A protein surface that mixes charged side chains with exposed aromatic and aliphatic ones poses a double problem: a binder must cover the greasy parts while repaying every polar group for the water it displaces. The surface here belonged to the FAD assembly factor SdhE from Paracoccaceae, and the binder was an antibody Fv. All structures were computed, and every statement about binding reflects a calculated assessment of the interface, not an experiment.

Target sequence: MDSVFATGVAAAAPEASDRLKRLRLRCWRRGTREMDLILGPYADGPLGELDPDALDEFERLIEAEDQDLYRWVSAQAAPPPDLAPAVLRIRAHLGVG

Starting antibody: VH: EVQLQESGPSLVKPSQTLSLTCSVTGDSVTDGYWSWIRKFPGNKLEYMGYIASSGSTYYHPSLKSRISITRDTSKNQYYLQLNSVTTEDTATYYCASLTGAVWGAGTTVTVSS VL: DIVLTQSPATLSVTPGDSVSLSCRASQSVDFLFHWYQQKSHESPRLLIKYGSKLESGIPSRFSGSGSGTDFTLSINSVETEDFGMYFCQQLGSLPDTFGGGTKLEIK

The predicted pose of the binder on its target:
Amino acid sequence: MDSVFATGVAAAAPEASDRLKRLRLRCWRRGTREMDLILGPYADGPLGELDPDALDEFERLIEAEDQDLYRWVSAQAAPPPDLAPAVLRIRAHLGVG
Amino acid sequence: EVQLQESGPSLVKPSQTLSLTCSVTGDSVTDGYWSWIRKFPGNKLEYMGYIASSGSTYYHPSLKSRISITRDTSKNQYYLQLNSVTTEDTATYYCASLTGAVWGAGTTVTVSS
Amino acid sequence: DIVLTQSPATLSVTPGDSVSLSCRASQSVDFLFHWYQQKSHESPRLLIKYGSKLESGIPSRFSGSGSGTDFTLSINSVETEDFGMYFCQQLGSLPDTFGGGTKLEIK
């Protein structure tokens, strides 16, 4: 089922590659400069290293409004518990909190 | 590896238009944000503006009446146009990614009669 | 516009010294803040992003700290290649602004 993880090769399966490309585009084109500055570089690097469950968490996270998302990743507010792992990974990428 | 290189005239006369090109290699000009920044004599840096992934632009308010930033996706280039230049526009002009991770080598433009 | 005030304007040191450079913003920029080095006849080189994150390929003797209005760049045991200009940049409020620079020079 999850053959990408079993191969020891970065997630290069055609469907996973398309998913990452779409997520990268969503991260660079959110429409607020501050969020693009944070999520764009994250999507260009760390995002491609996430396992499928972590990638699912990230995809749910970026459905949030930019105001909430910014406050969570900048450590100005606590995220919802189910999104906390994804937020903490982004905070680590930024060197925040 | 992403690389940026500025090109254009080194001398422009007052009241003319300064036109510069930034050639982007190793990435698409439609991915990310692409900036123009200049450094005046005396080491003062000024952020001039950007063109975003979407094609939307931002311009420094002091330049807004005379600046334009555009791109050509088929050539993978983006451009600076600065109208009605004066000697105060003499500077080294850089193209750069928004993150500041990549800068061109810079091109020195002198505005002189 | 947010004004960035760098101090000192010039810092004269001997290789092996450890130094700190200051940049103070006129209002909070949160963590949207970068440090650059620029040597003579070169373009700026990103050292520290987001206030404290070391850029890939930059020696670990460089570090950044601070948030909000007060930011510090530290160089542990200055090497001869470190002499040059250092600039701070805020990206928290458009237009982006830069500090006036600190010149790091040999004593």

Residues are numbered sequentially along each chain, not by an antibody convention. Antibody residues are marked heavy-chain or light-chain; unmarked residues belong to the target. The starting design served as the first running best.

The first variant combined heavy-chain p.Thr30Glu and p.Leu98Arg with light-chain p.Asp30Glu. The original threonine grazed Arg29, the leucine rested on Leu37, and the aspartate hydrogen-bonded to Tyr70 and Gln76. The variant scored far below the start. No reliable pose emerged, so blame could not be assigned, although a new arginine near Arg33 may have been repelled.

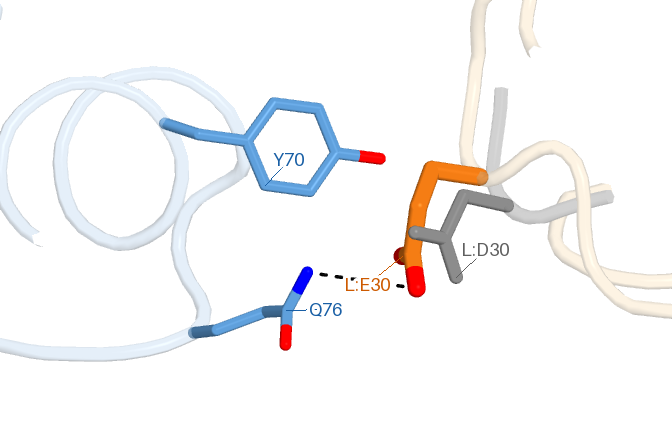
Light-chain p.Asp30Glu beside Tyr70 and Gln76, with the old side chain gray, the new one orange and target residues blue, as in all close-ups. Only one of the repeated predictions is pictured each time, with dashes for its possible hydrogen bonds; a bond that most other predictions lack is treated as absent in the text.

Next came heavy-chain p.Tyr33Val with light-chain p.Tyr50Trp and p.Asp96Glu. Heavy-chain Tyr33 lay against Trp28, Arg33 and Asp36, hydrogen-bonding to the last. Light-chain Tyr50 bonded to the Leu37 backbone and touched Leu94, while light-chain Asp96 formed a salt bridge with Arg33. The predicted effect was strongly negative. The model could not place the antibody confidently, perhaps because so many anchors changed together.

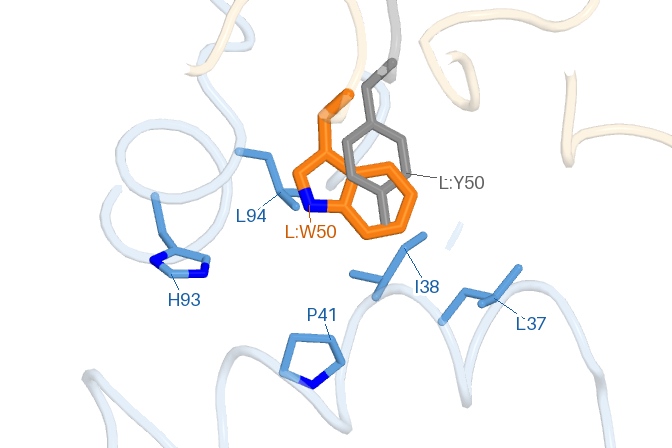
Light-chain p.Tyr50Trp among Leu37, Ile38, Pro41, His93 and Leu94.

Heavy-chain p.Ser54Asp and p.Leu98Asp were then joined by light-chain p.Gly92Leu. The serine and glycine only brushed Arg29 and Glu34, respectively, and the leucine covered Leu37. This variant was superior by the score and became the running best. Heavy-chain Asp98 made a salt bridge with Arg33, heavy-chain Asp54 found no steady partner, and light-chain Leu92 skimmed Glu34 and Tyr70. Nearby, heavy-chain Tyr33 reached Leu37, and heavy-chain Ser53 switched its hydrogen bond from Arg29 to the Trp28 backbone. Charge pairing was a plausible source of the gain, but no substitution was isolated.

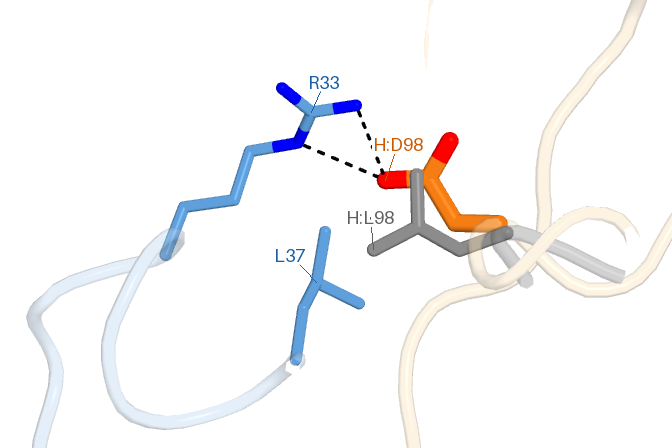
Heavy-chain p.Leu98Asp with Arg33 and Leu37.

Heavy-chain p.Gly32Phe put a ring where glycine had scarcely met Trp28. It was predicted to destabilize the complex. The phenylalanine did contact Trp28, but heavy-chain Ser53 lost its bond to that residue's backbone. A rigid ring may have bought its contact by displacing the neighboring loops.

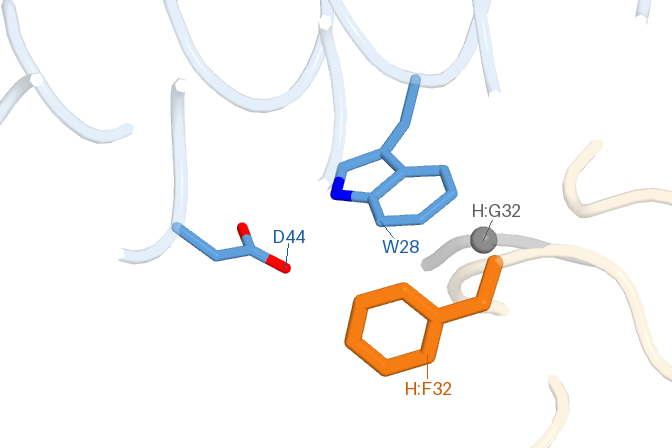
Heavy-chain p.Gly32Phe near Trp28 and Asp44.

Another variant carried heavy-chain p.Thr99Ser with light-chain p.Tyr50Phe and p.Ser52Thr. The threonine lightly touched Trp28, Leu37 and Pro41; the tyrosine and serine bonded to the backbones of Leu37 and Gly95, respectively. It scored below the running best. Light-chain Thr52 kept the Gly95 bond, light-chain Phe50 lay on Ile38 and Leu94 without the Leu37 bond, and heavy-chain Ser99 grazed only Leu37. The variant could not show which change mattered.

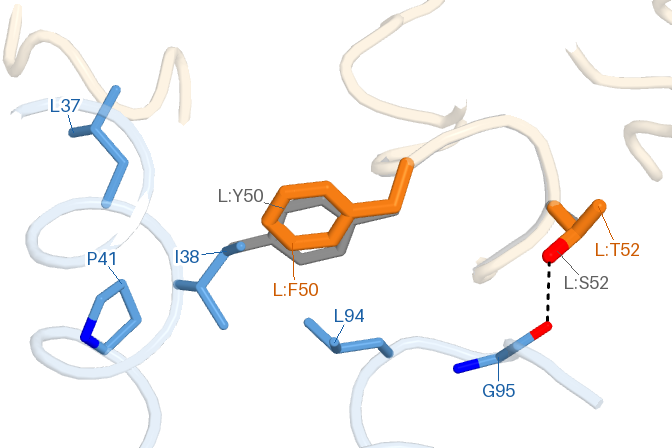
Light-chain p.Tyr50Phe and p.Ser52Thr with Leu37, Ile38, Pro41, Leu94 and Gly95.

Light-chain p.Asp30Phe replaced a carboxylate then hydrogen-bonded to Tyr70. By the model, the result was much less likely to bind. The ring leaned on Tyr70 and Gln76, while across the interface heavy-chain Tyr33 lost Trp28 and Leu37. Phenylalanine could not replace the hydrogen bond, and its bulk may have shifted the whole antibody.

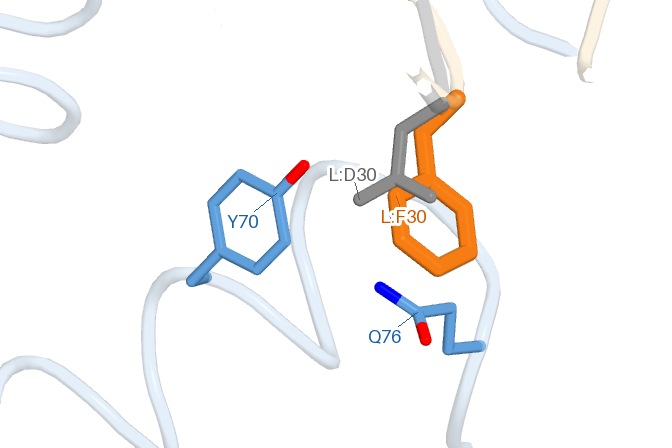
Light-chain p.Asp30Phe beside Tyr70 and Gln76.

Heavy-chain p.Asp31Ser altered a residue with no consistent target contact. The predicted effect was positive, and the substitution was carried forward. The serine just reached Trp28, while heavy-chain Ser53 settled against that residue and traded its backbone bond there for one to Arg29. Removing an unpaired charge probably lowered the cost of shedding water, or let the loops sit more comfortably.

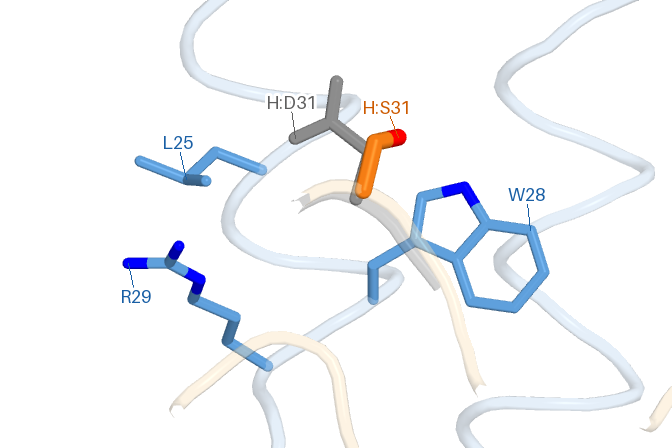
Heavy-chain p.Asp31Ser near Leu25, Trp28 and Arg29.

Heavy-chain p.Tyr50Ala was tested with light-chain p.Phe31Tyr and p.Asp96Ser. The tyrosine and aspartate both engaged Arg33, by packing and by a salt bridge, and the phenylalanine nestled among Ile38, Tyr70, Ser74, Leu94 and Val96. The variant was far inferior by the score. Its pose was uncertain, but stripping partners from Arg33 and adding a hydroxyl to a largely nonpolar pocket could each have been costly.

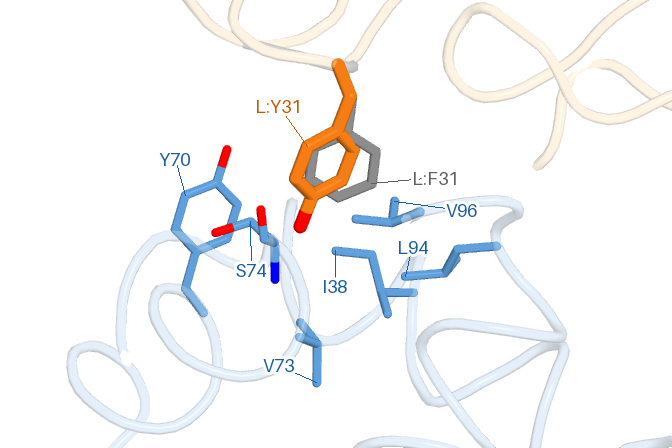
Light-chain p.Phe31Tyr, laid onto the earlier design's pose, among Ile38, Tyr70, Val73, Ser74, Leu94 and Val96.

Heavy-chain p.Gly32Gln returned to the glycine at the edge of Trp28. It was predicted to stabilize the complex and joined the running best. Glutamine lay against Trp28, the framework residue heavy-chain Tyr47 gained a hydrogen bond to Arg33, and light-chain Tyr50 reached Ile38, although heavy-chain Ser53 slipped off Trp28. Since phenylalanine had also touched Trp28, the advantage presumably lay in a slimmer, flexible side chain that adapted to the available space.

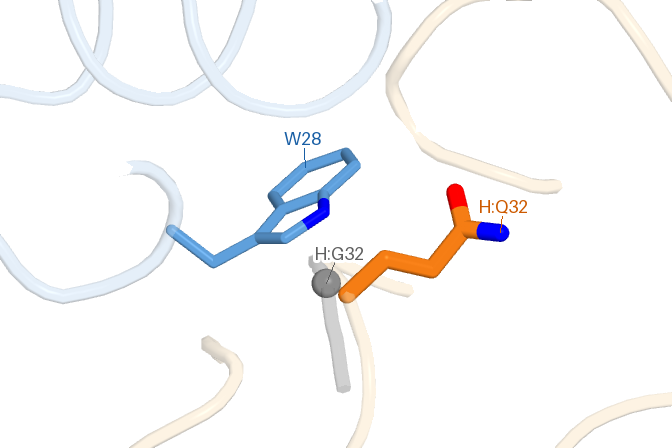
Heavy-chain p.Gly32Gln with Trp28.

Light-chain p.Asp30Trp exchanged the aspartate, now bonded to Tyr70 and Gln76, for an indole. The variant scored far below the running best. Tryptophan contacted both residues without hydrogen-bonding to them, and the recently gained Arg33 bond and Ile38 contact disappeared. As with phenylalanine, added surface seemed a poor substitute for a compact hydrogen-bond acceptor.

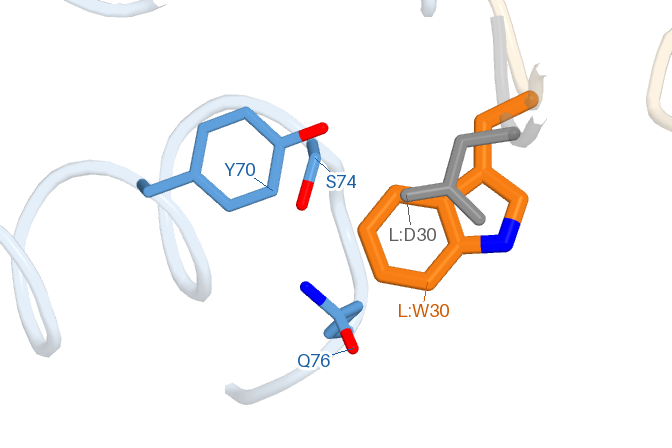
Light-chain p.Asp30Trp near Tyr70, Ser74 and Gln76.

Heavy-chain p.Thr30Asp and p.Tyr33Asp came with light-chain p.Leu91Trp. The threonine and leucine bonded through their backbones to Arg29 and Arg33, respectively; the tyrosine spanned Trp28, Arg33, Asp36 and Leu37. The predicted effect was severely negative. No dependable pose was found, though replacing a central ring with a negative charge beside Asp36 was a likely liability.

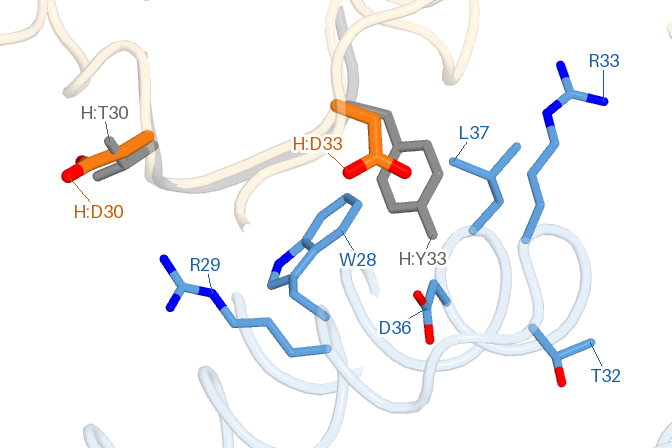
Heavy-chain p.Tyr33Asp and p.Thr30Asp, laid onto the earlier design's pose, with Trp28, Arg29, Thr32, Arg33, Asp36 and Leu37.

Heavy-chain p.Tyr33Phe removed only the hydroxyl from the tyrosine that hydrogen-bonded to Asp36. The model judged this variant much less likely to bind. The ring still touched Asp36 but lost the bond and its contacts with Trp28, Arg33 and Leu37, and new contacts elsewhere did not compensate. The hydroxyl apparently both satisfied the carboxylate and held the ring in position.

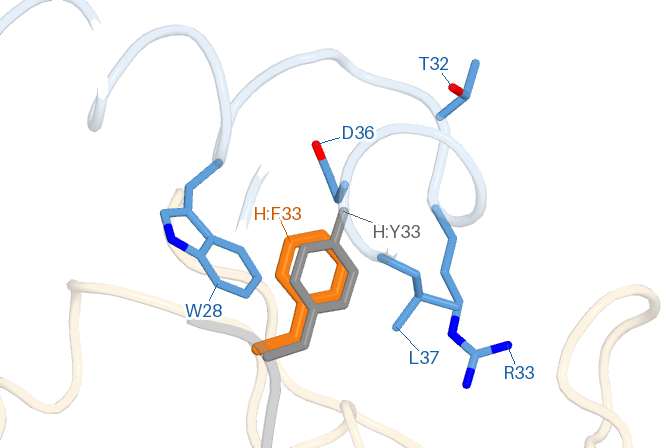
Heavy-chain p.Tyr33Phe among Trp28, Thr32, Arg33, Asp36 and Leu37.

The following variant combined heavy-chain p.Thr30Gln and p.Ser31Trp with light-chain p.Asp30Lys. The threonine's backbone bonded to Arg29, the serine brushed Trp28, and the aspartate bonded to Tyr70 and Gln76. It was inferior by the score. The tryptophan spread over Lys21, Arg24 and Leu25, and heavy-chain Asp27 paired with Arg24, but the glutamine had no steady contact and the lysine merely rested on Tyr70. Gains at the rim evidently did not repay the lost hydrogen bonds.

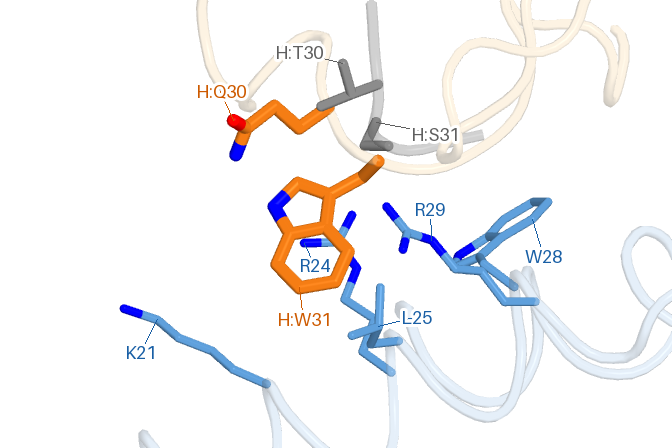
Heavy-chain p.Ser31Trp and p.Thr30Gln with Lys21, Arg24, Leu25, Trp28 and Arg29.

Heavy-chain p.Asp98Ile accompanied light-chain p.Tyr50Leu and p.Leu91Val. The aspartate paired with Arg33 and touched Leu37, the tyrosine bonded to the Leu37 backbone and covered Ile38 and Leu94, and the leucine's backbone bonded to Arg33. The combination was predicted to destabilize the complex greatly. With no trustworthy pose, the loss of a salt bridge and an aromatic ring remained only a possible explanation.

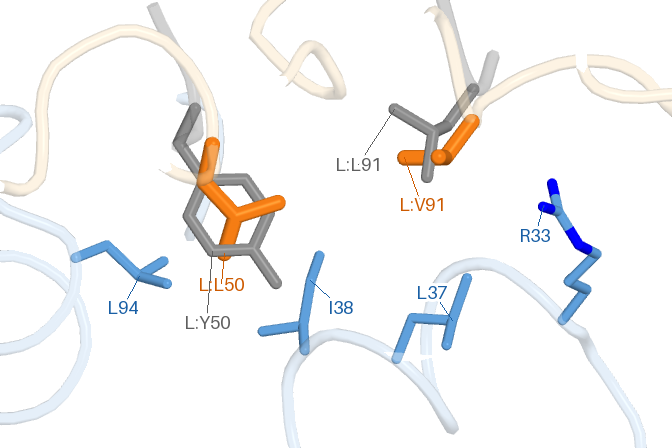
Light-chain p.Tyr50Leu and p.Leu91Val with Arg33, Leu37, Ile38 and Leu94.

Light-chain p.Tyr50Phe was then tried alone, deleting the hydroxyl that bonded to the Leu37 backbone. It scored about level with the running best and was not adopted. The ring kept Ile38 and Leu94, suggesting that packing was this residue's main contribution. The earlier decline involving this substitution therefore probably owed more to its companions, although the background had since changed.

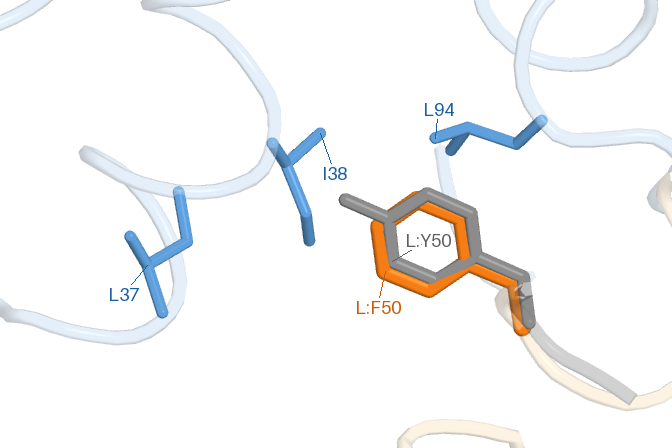
Light-chain p.Tyr50Phe with Leu37, Ile38 and Leu94.

Heavy-chain p.Ser31Leu and p.Gln32Tyr were paired with light-chain p.Asp96Gln. The serine grazed Trp28, the glutamine lay against it, and the aspartate formed a salt bridge with Arg33. The variant scored far lower. Both new heavy-chain residues contacted Trp28, and the tyrosine bonded to Arg24, but light-chain Gln96 hardly reached Arg33 and heavy-chain Tyr33 lost Trp28 and Leu37. The missing charge, crowding near Trp28, or both could have been responsible.

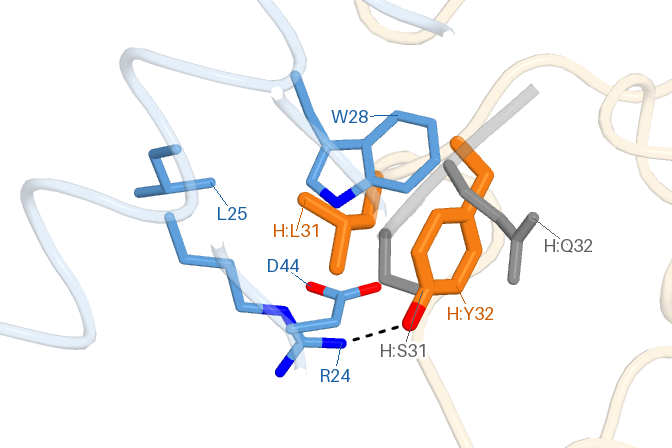
Heavy-chain p.Ser31Leu and p.Gln32Tyr with Arg24, Leu25, Trp28 and Asp44.

Heavy-chain p.Ser31Val and p.Asp98Phe were combined with light-chain p.Leu94Lys. The serine skimmed Trp28, the aspartate paired with Arg33 beside Leu37, and the leucine flanked Arg33. The predicted effect was strongly negative. Valine touched Arg24 and Trp28, phenylalanine covered Arg33 and Leu37, and lysine lay alongside Arg33. Removing a negative charge while adding a positive one probably made that arginine's surroundings unfavorable.

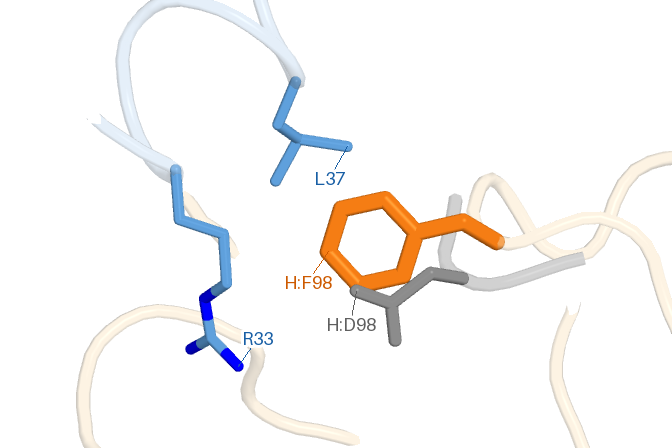
Heavy-chain p.Asp98Phe with Arg33 and Leu37.

The best design overall carried heavy-chain p.Asp31Ser, p.Gly32Gln, p.Ser54Asp and p.Leu98Asp, plus light-chain p.Gly92Leu. It scored far above the start, with a confidently predicted interface.

Final antibody: VH: EVQLQESGPSLVKPSQTLSLTCSVTGDSVTSQYWSWIRKFPGNKLEYMGYIASDGSTYYHPSLKSRISITRDTSKNQYYLQLNSVTTEDTATYYCASDTGAVWGAGTTVTVSS VL: DIVLTQSPATLSVTPGDSVSLSCRASQSVDFLFHWYQQKSHESPRLLIKYGSKLESGIPSRFSGSGSGTDFTLSINSVETEDFGMYFCQQLLSLPDTFGGGTKLEIK

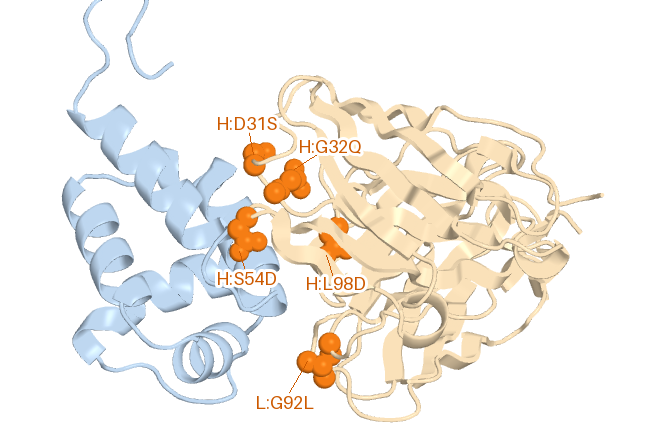
The final complex, with the target pale blue, the antibody pale orange and side chains that differ from the start as orange spheres.

The predictions favored a binder that surrounded Arg33 with the carboxylates of heavy-chain Asp98 and light-chain Asp96, supported by heavy-chain Tyr47 and Tyr50, although that evidence came from combined substitutions. Single substitutions made the clearest case for tyrosine at heavy-chain 33, facing Asp36, and aspartate at light-chain 30, facing Tyr70 and Gln76. Near Trp28, the model preferred small, neutral serine at heavy-chain 31 and flexible glutamine at heavy-chain 32. The nonpolar patch around Ile38 and Leu94 was served by rings at light-chain 31 and 50, the latter with or without a hydroxyl. The predictions argued against bulky aromatics at light-chain 30 or heavy-chain 32, positive charge beside Arg33, and extra rim contact bought at the expense of central polar bonds.